# Minibinder substitutions against an archaeal K Homology protein

The target is a K Homology domain-containing protein from Archaea.

Target sequence: MKYVRIPASRVGALIGPGGKTKRKLEELSGCDISIDSDEGLFEIIKGNEKDALKNLQVINTAKAIGRGFSPEIAYQLLEMEYYFEIVDIRDYVGRSKKRLGTVRGRLIGRGGKTRHIIEDMTGCNLAIQGHTVCIISDLEGLEAAKVAISMVLSGSEHGSVYKYLESFRRRLH

Starting binder sequence: GRAERIRHEFEEAMRTKFLPEAKDNILLAIRIKLLKLMKEAGATPEYRELLGAVNKAIGDAERAEQ

Folding the sequences together gives this model.
């Protein structure tokens, strides 16, 4: 994939002040990049010929910024060989706005506590925006975060989610 | 080393029920890393077998997307 469409509201974050973010993306990836503000199109003009993984990673980084991650967090996809996944909350609750709002609230938790515990225990970063939860992590953390998120979205009790996360974290040590 | 990490990642990717699009992205990254390792360290029978498994998994994920 040589391009991705980014929501209009996020194109500014992808370019950054004075084009700073775009230049950082080019530096980290070794790619030449074009961003069309009017169409929201992020495109690789000339890829990294010496490191094909960078071509895939920079597209994933642009997707992550478009899904609400700050550029600094999204750079992990280029710098740490991390992975990116999108979970659609509607797969668990259907298209009801009321149920969506309730389940998003459960996932975030009071003061963001639930989200922060998932991030801390798995080593991932989450962005919750609209009907999606987006995850940046190494592969093991990605799997664990997805399980924890799935448990919350399916209505599992708070204690059960924490018990799973504690079990996962102990296996890493 | 690198080979064990790549094999571990492949095994984890196959264990987890990802959406087809996400699975494709992860498997493509794993294949790229494996091909680079084989170019740099030699294409051993073990690496060829792993590449075959990864290529099969990519094909299966693409069919499941339809």
């Amino acid at each position: 994939m040589k391009y991705v469409r980014i929501p209009a509201s996020r194109v500014g974050a992808l370019i950054g002040p004075g084009g700073k973010t775009k230049r950082k993306l080019e530096e980290l990836s070794g790619c030449d990049i074009s961003i069309d503000s009017d169409e929201g199109l992020f495109e690789i003009i000339k890829g990294n010929e010496k490191d094909a993984l960078k071509n895939l990673q920079v597209i994933n980084t642009a997707k992550a910024i478009g899904r609400g991650f700050s550029p600094e967090i999204a750079y992990q996809l280029l710098e740490m060989e991390y992975y990116f996944e999108i979970v659609d909350i509607r797969d668990y609750v259907g298209r009801s706005k009321k149920r969506l709002g309730t389940v998003r609230g459960r996932l975030i938790g009071r003061g963001g506590k639930t989200r922060h515990i998932i991030e801390d225990m798995t080593g991932c970063n989450l962005a919750i925006q609209g009907h999606t939860v987006c995850i940046i992590s190494d592969l093991e953390g990605l799997e664990a975060a997805k399980v924890a998120i799935s448990m919350v979205l399916s209505g599992s009790e708070h204690g059960s989610v924490y018990k799973y996360l504690e079990s996962f974290r102990r296996r890493l040590h | 080393g690198r080979a064990e990490r790549i094999r571990h990642e492949f095994e984890e990717a196959m264990r987890t029920k990802f959406l087809p699009e996400a699975k494709d992205n992860i498997l493509l990254a794993i294949r790229i890393k494996l091909l680079k390792l084989m170019k740099e360290a030699g294409a051993t029978p073990e690496y060829r077998e792993l590449l075959g498994a990864v290529n099969k998994a990519i094909g299966d994920a693409e069919r499941a997307e339809q």

All structures and binding changes here are computed predictions, not experimental observations.

## E12I

Q: Binder Glu12, in helix 1, rests against target Leu139, close to Glu140 and Glu143. What does E12I do?

A: Predicted binding is much stronger, and this candidate becomes the parent sequence. Ile12 touches all three target residues. It probably relieves repulsion between negative charges while covering the leucine and the glutamates' carbon stems.

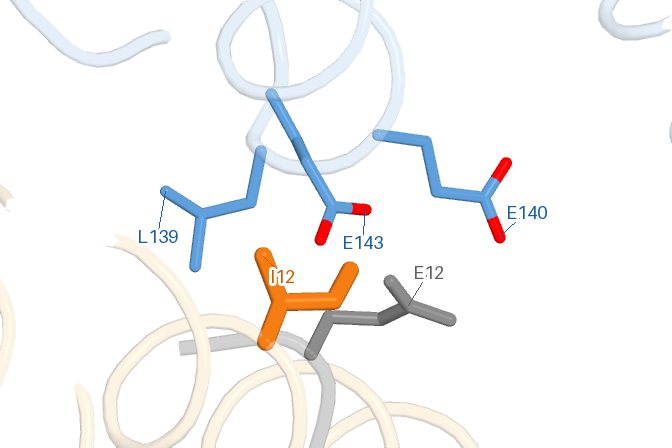
E12I is shown with the old side chain gray, the new one orange, and target Leu139, Glu140 and Glu143 blue. These views use one predicted model apiece and draw its polar contacts as dashes; a bond that most other predictions lack is treated as absent in the text.

## N25A

Q: In helix 2, binder Asn25 contacts target Leu56 and hydrogen-bonds to Asn60. How does N25A fare?

A: Predicted affinity rises, and the substitution is kept. Ala25 only grazes target Leu53, Leu56, Asn60 and Tyr83, while binder Phe18 now reaches target Leu139. A small side chain may let the helix settle better, outweighing the lost hydrogen bond.

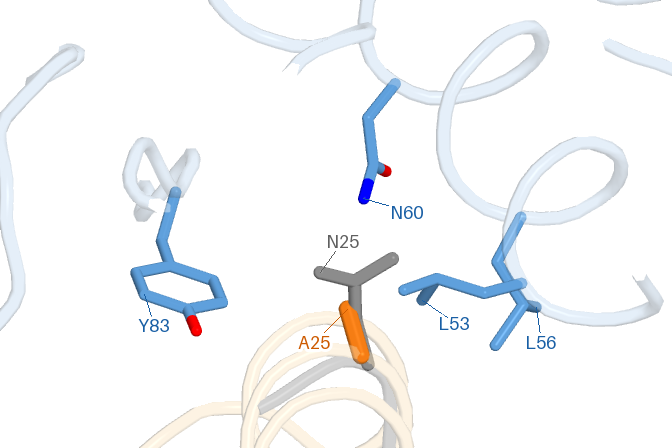
N25A is shown near target Leu53, Leu56, Asn60 and Tyr83, with the old binder overlaid on the new pose.

## L19T

Q: Binder loop residue Leu19 touches target Glu85 and Ile86, and its backbone hydrogen-bonds to Glu85. What follows from L19T?

A: Predicted binding is about the same, so the parent sequence stays. Thr19 keeps the backbone bond and adds a side-chain hydrogen bond to target Glu85, but loses Ile86. The gain and loss may cancel.

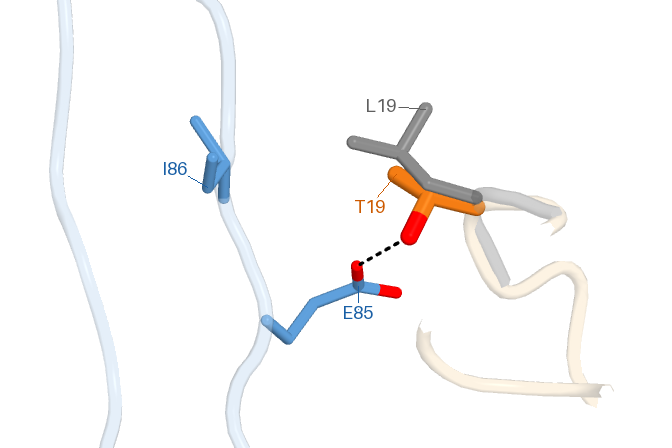
L19T appears beside target Glu85 and Ile86.

## F18R+I26V

Q: Binder Phe18, in the loop, lies against target Glu85, Leu139, Leu142 and Lys146. Binder Ile26, in helix 2, meets target Tyr83 and Leu139. What happens with F18R+I26V?

A: The candidate is predicted to bind much worse and is dropped. Arg18 forms a salt bridge with target Glu85, but leaves both leucines and sits near positive Lys146. Binder Leu19 also loses its contacts, while Val26 keeps the isoleucine's partners. Losing the ring is a plausible cause, though neither substitution is tested alone.

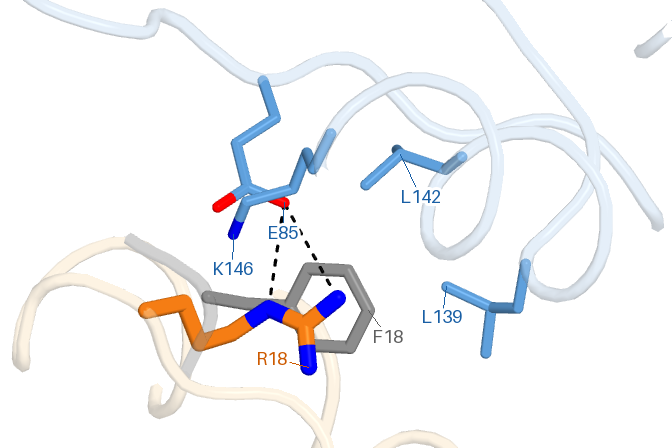
F18R is shown among target Glu85, Leu139, Leu142 and Lys146.

## I12E

Q: Binder Ile12 covers target Leu139, Glu140 and Glu143. What does I12E do now that the binder carries Ala25?

A: Predicted affinity falls sharply, so Ile12 stays. No reliable bound arrangement emerges. The likely reason is the return of a negative charge beside two target glutamates.

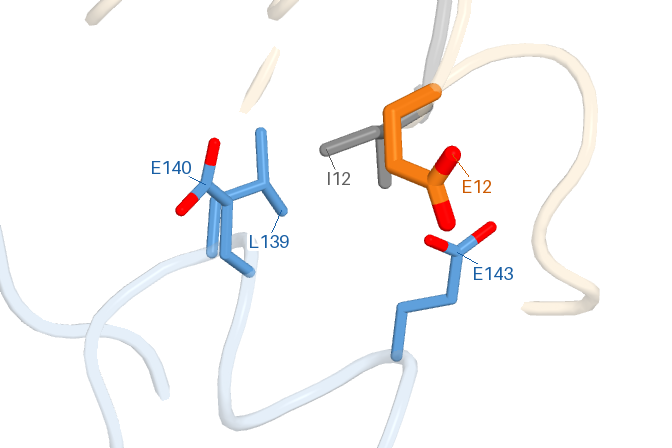
I12E is overlaid on the parent's pose by target Leu139, Glu140 and Glu143.

## E9R+F18Y

Q: Binder Glu9, in helix 1, touches target Leu139 and lies near negative Glu81. Binder Phe18 contacts target Glu85, Leu139, Leu142 and Lys146. How does E9R+F18Y compare?

A: Predicted binding is far weaker, and neither substitution is kept. The binder cannot be placed with confidence. Tyrosine's hydroxyl may fit poorly against the leucines, but the charge reversal at binder position 9 could also be responsible.

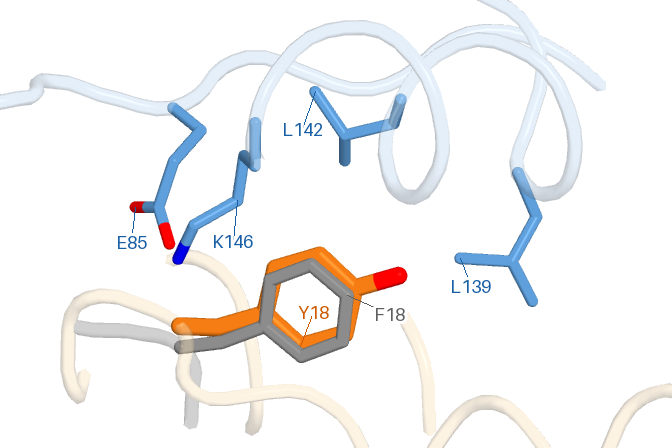
F18Y is superimposed on the parent's pose with target Glu85, Leu139, Leu142 and Lys146.

## K33I

Q: Binder Lys33, in helix 2, leans on target Met80 and forms a salt bridge with Glu81. What is the effect of K33I?

A: This candidate is predicted to bind far worse, so Lys33 remains. Its position on the target is uncertain. Isoleucine cannot form the salt bridge, which may help anchor this part of the helix.

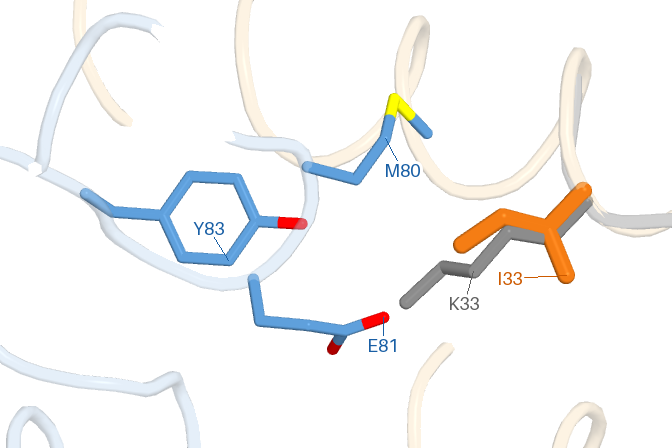
K33I is overlaid on the parent's pose near target Met80, Glu81 and Tyr83.

## A25D+I26L

Q: Binder Ala25 lightly brushes target Leu53, Leu56, Asn60 and Tyr83, while binder Ile26 contacts target Tyr83 and Leu139. What comes of A25D+I26L?

A: Predicted affinity falls steeply, and the pair is set aside. Asp25 touches target Leu56 and forms a salt bridge with Lys63, and Leu26 keeps the same partners. However, binder Phe18 loses target Leu139, and binder Ala29 loses target Tyr83. Either substitution might shift the helix at a cost greater than the new bridge repays.

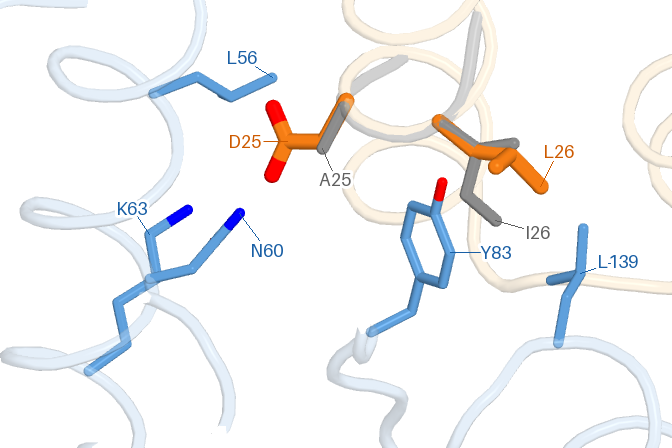
A25D+I26L is shown with target Leu56, Asn60, Lys63, Tyr83 and Leu139, with the old binder overlaid on the new pose.

## A41E

Q: Binder Ala41, in helix 2, makes no lasting contact with the target. What does A41E do?

A: Predicted binding is essentially unchanged, and the parent sequence stands. Glu41 finds no consistent partner either, probably because it lies outside the interface.

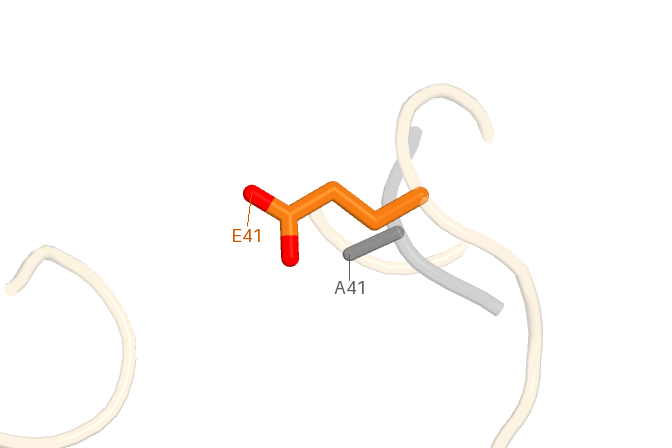
A41E is shown with no target residue near enough to draw.

## I12A

Q: Binder Ile12 sits against target Leu139, Glu140 and Glu143. How does the smaller side chain of I12A fare?

A: Predicted binding is much weaker, so Ile12 is retained. Ala12 reaches only target Leu139, and binder His8 and Thr16 lose their hydrogen bonds to target Glu140 and Glu143, respectively. Avoiding negative charge is apparently not enough, and nonpolar bulk seems to matter too.

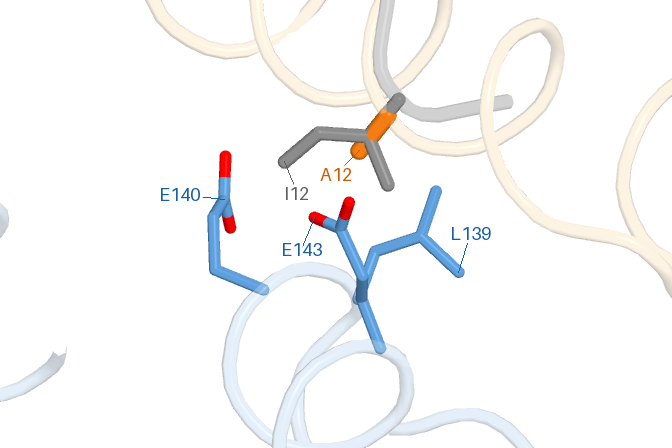
I12A appears beside target Leu139, Glu140 and Glu143.

## F18D

Q: Binder Phe18 nestles among target Glu85, Leu139, Leu142 and Lys146. What happens with F18D alone?

A: Predicted affinity falls a long way, and Phe18 stays. The candidate has no dependable bound structure. Aspartate probably fails to cover the target's leucines and repels its Glu85.

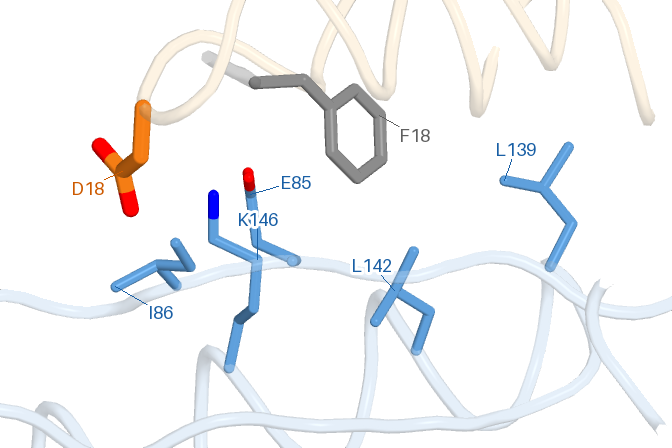
F18D is placed on the parent's pose among target Glu85, Ile86, Leu139, Leu142 and Lys146.

## I32W

Q: Binder Ile32, in helix 2, touches target Leu53 and Met80. What follows from I32W?

A: The candidate is predicted to bind about equally well, leaving the parent sequence in place. Trp32 keeps target Met80 but loses Leu53, while binder Lys33 gains a hydrogen bond to the Met80 backbone. The position seems to have room for a large ring.

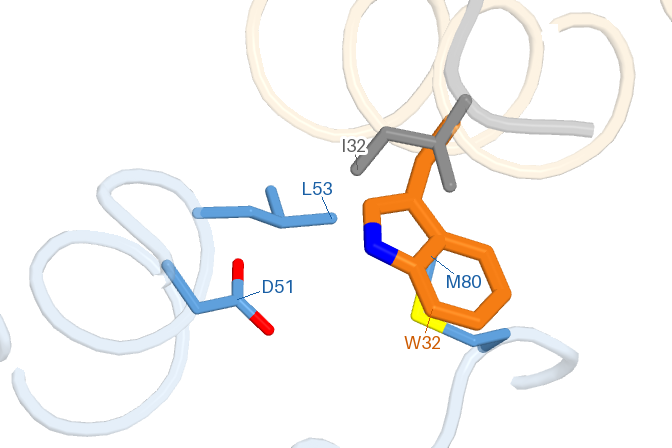
I32W is shown near target Asp51, Leu53 and Met80.

## E9W

Q: Binder Glu9 contacts target Leu139 and sits near the like charge of Glu81. How does E9W compare?

A: Predicted affinity holds roughly steady, and Glu9 stays. Trp9 still touches target Leu139 and hydrogen-bonds to Glu140. The contacts do not explain why adding a bond and removing a repulsion bring no gain.

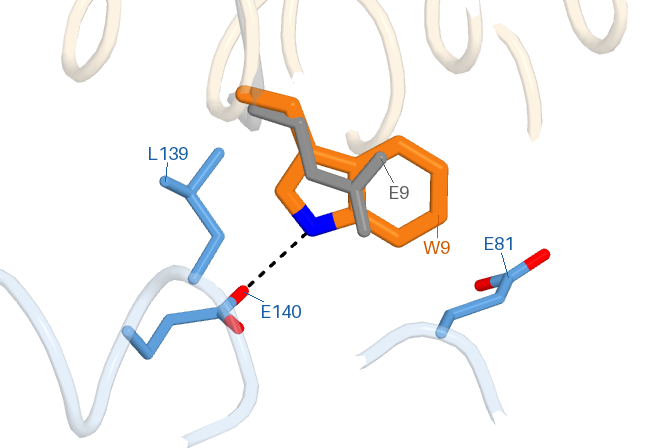
E9W appears with target Glu81, Leu139 and Glu140.

## F18Q+I26V

Q: Binder Phe18 meets target Glu85, Leu139, Leu142 and Lys146, and binder Ile26 meets target Tyr83 and Leu139. What does F18Q+I26V do?

A: Predicted binding is far weaker, and the pair is dropped. The modelled placement is too uncertain to assign contacts. Polar glutamine is probably a poor replacement for the ring, although I26V may contribute.

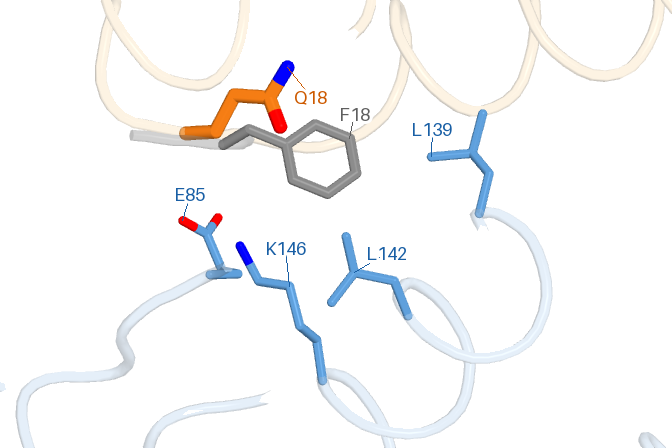
F18Q is overlaid on the parent's pose with target Glu85, Leu139, Leu142 and Lys146.

## I12R+I32Y

Q: Binder Ile12 contacts target Leu139, Glu140 and Glu143, while binder Ile32 contacts target Leu53 and Met80. How does I12R+I32Y fare?

A: It is predicted to bind much worse and is not kept. Arg12 retains all three partners and forms salt bridges with both glutamates, but binder His8 loses target Glu140. Tyr32 touches only target Met80. Since position 32 tolerates tryptophan, arginine is the likelier cause, though it is not isolated. Its salt bridges may not repay the cost of stripping water from the charges.

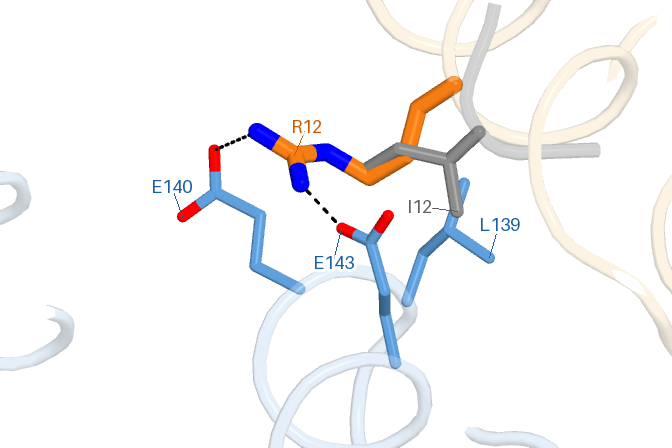
I12R is shown beside target Leu139, Glu140 and Glu143.

## T16N+L19G

Q: In the binder loop, Thr16 hydrogen-bonds to target Glu143 and touches Lys146. Binder Leu19 contacts target Glu85 and Ile86, with a backbone bond to Glu85. What comes of T16N+L19G?

A: Predicted binding is stronger, and both substitutions join the parent sequence. Asn16 hydrogen-bonds to and rests against target Glu143, while Gly19 keeps the backbone bond. Binder Glu21 gains contacts with target Asn60 and Lys63. A more flexible loop may let the start of helix 2 approach the target, but neither substitution can be credited alone.

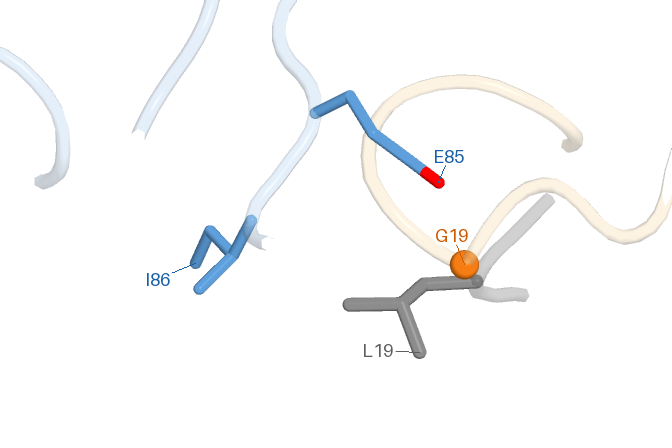
L19G appears beside target Glu85 and Ile86.

## E12I+T16N+L19G+N25A

The best candidate overall combines these substitutions. It is predicted to bind far better than the starting sequence, and its interface is modelled with confidence.

Final binder sequence: GRAERIRHEFEIAMRNKFGPEAKDAILLAIRIKLLKLMKEAGATPEYRELLGAVNKAIGDAERAEQ

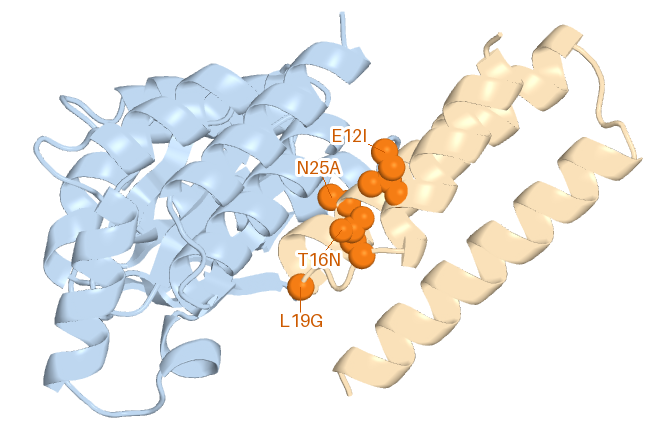
The final complex shows the target in pale blue and the binder in pale orange, with side chains changed from the start as orange spheres.

## What this target wants from a binder

The predictions favor nonpolar cover around target Leu139 and Leu142, supplied by isoleucine at binder position 12 and phenylalanine at 18. Binder Ile26 extends this patch to target Tyr83, although its contribution is never tested alone. Along helix 2, they favor small alanine at 25 and lysine at 33, paired with target Glu81.

In the binder loop, the predictions favor Asn16 together with Gly19, which preserves the backbone bond to target Glu85. Binder positions 9 and 32 accept tryptophan, and 41 accepts glutamate, without predicted benefit.

They argue against acidic or very small residues at binder position 12, aspartate at 18, and losing the charge at 33. Arginine at 12, other polar residues at 18 and aspartate at 25 are also suspect, though that evidence comes from paired substitutions. Extra salt bridges do not ensure stronger predicted binding, especially when nonpolar contacts are lost along the way.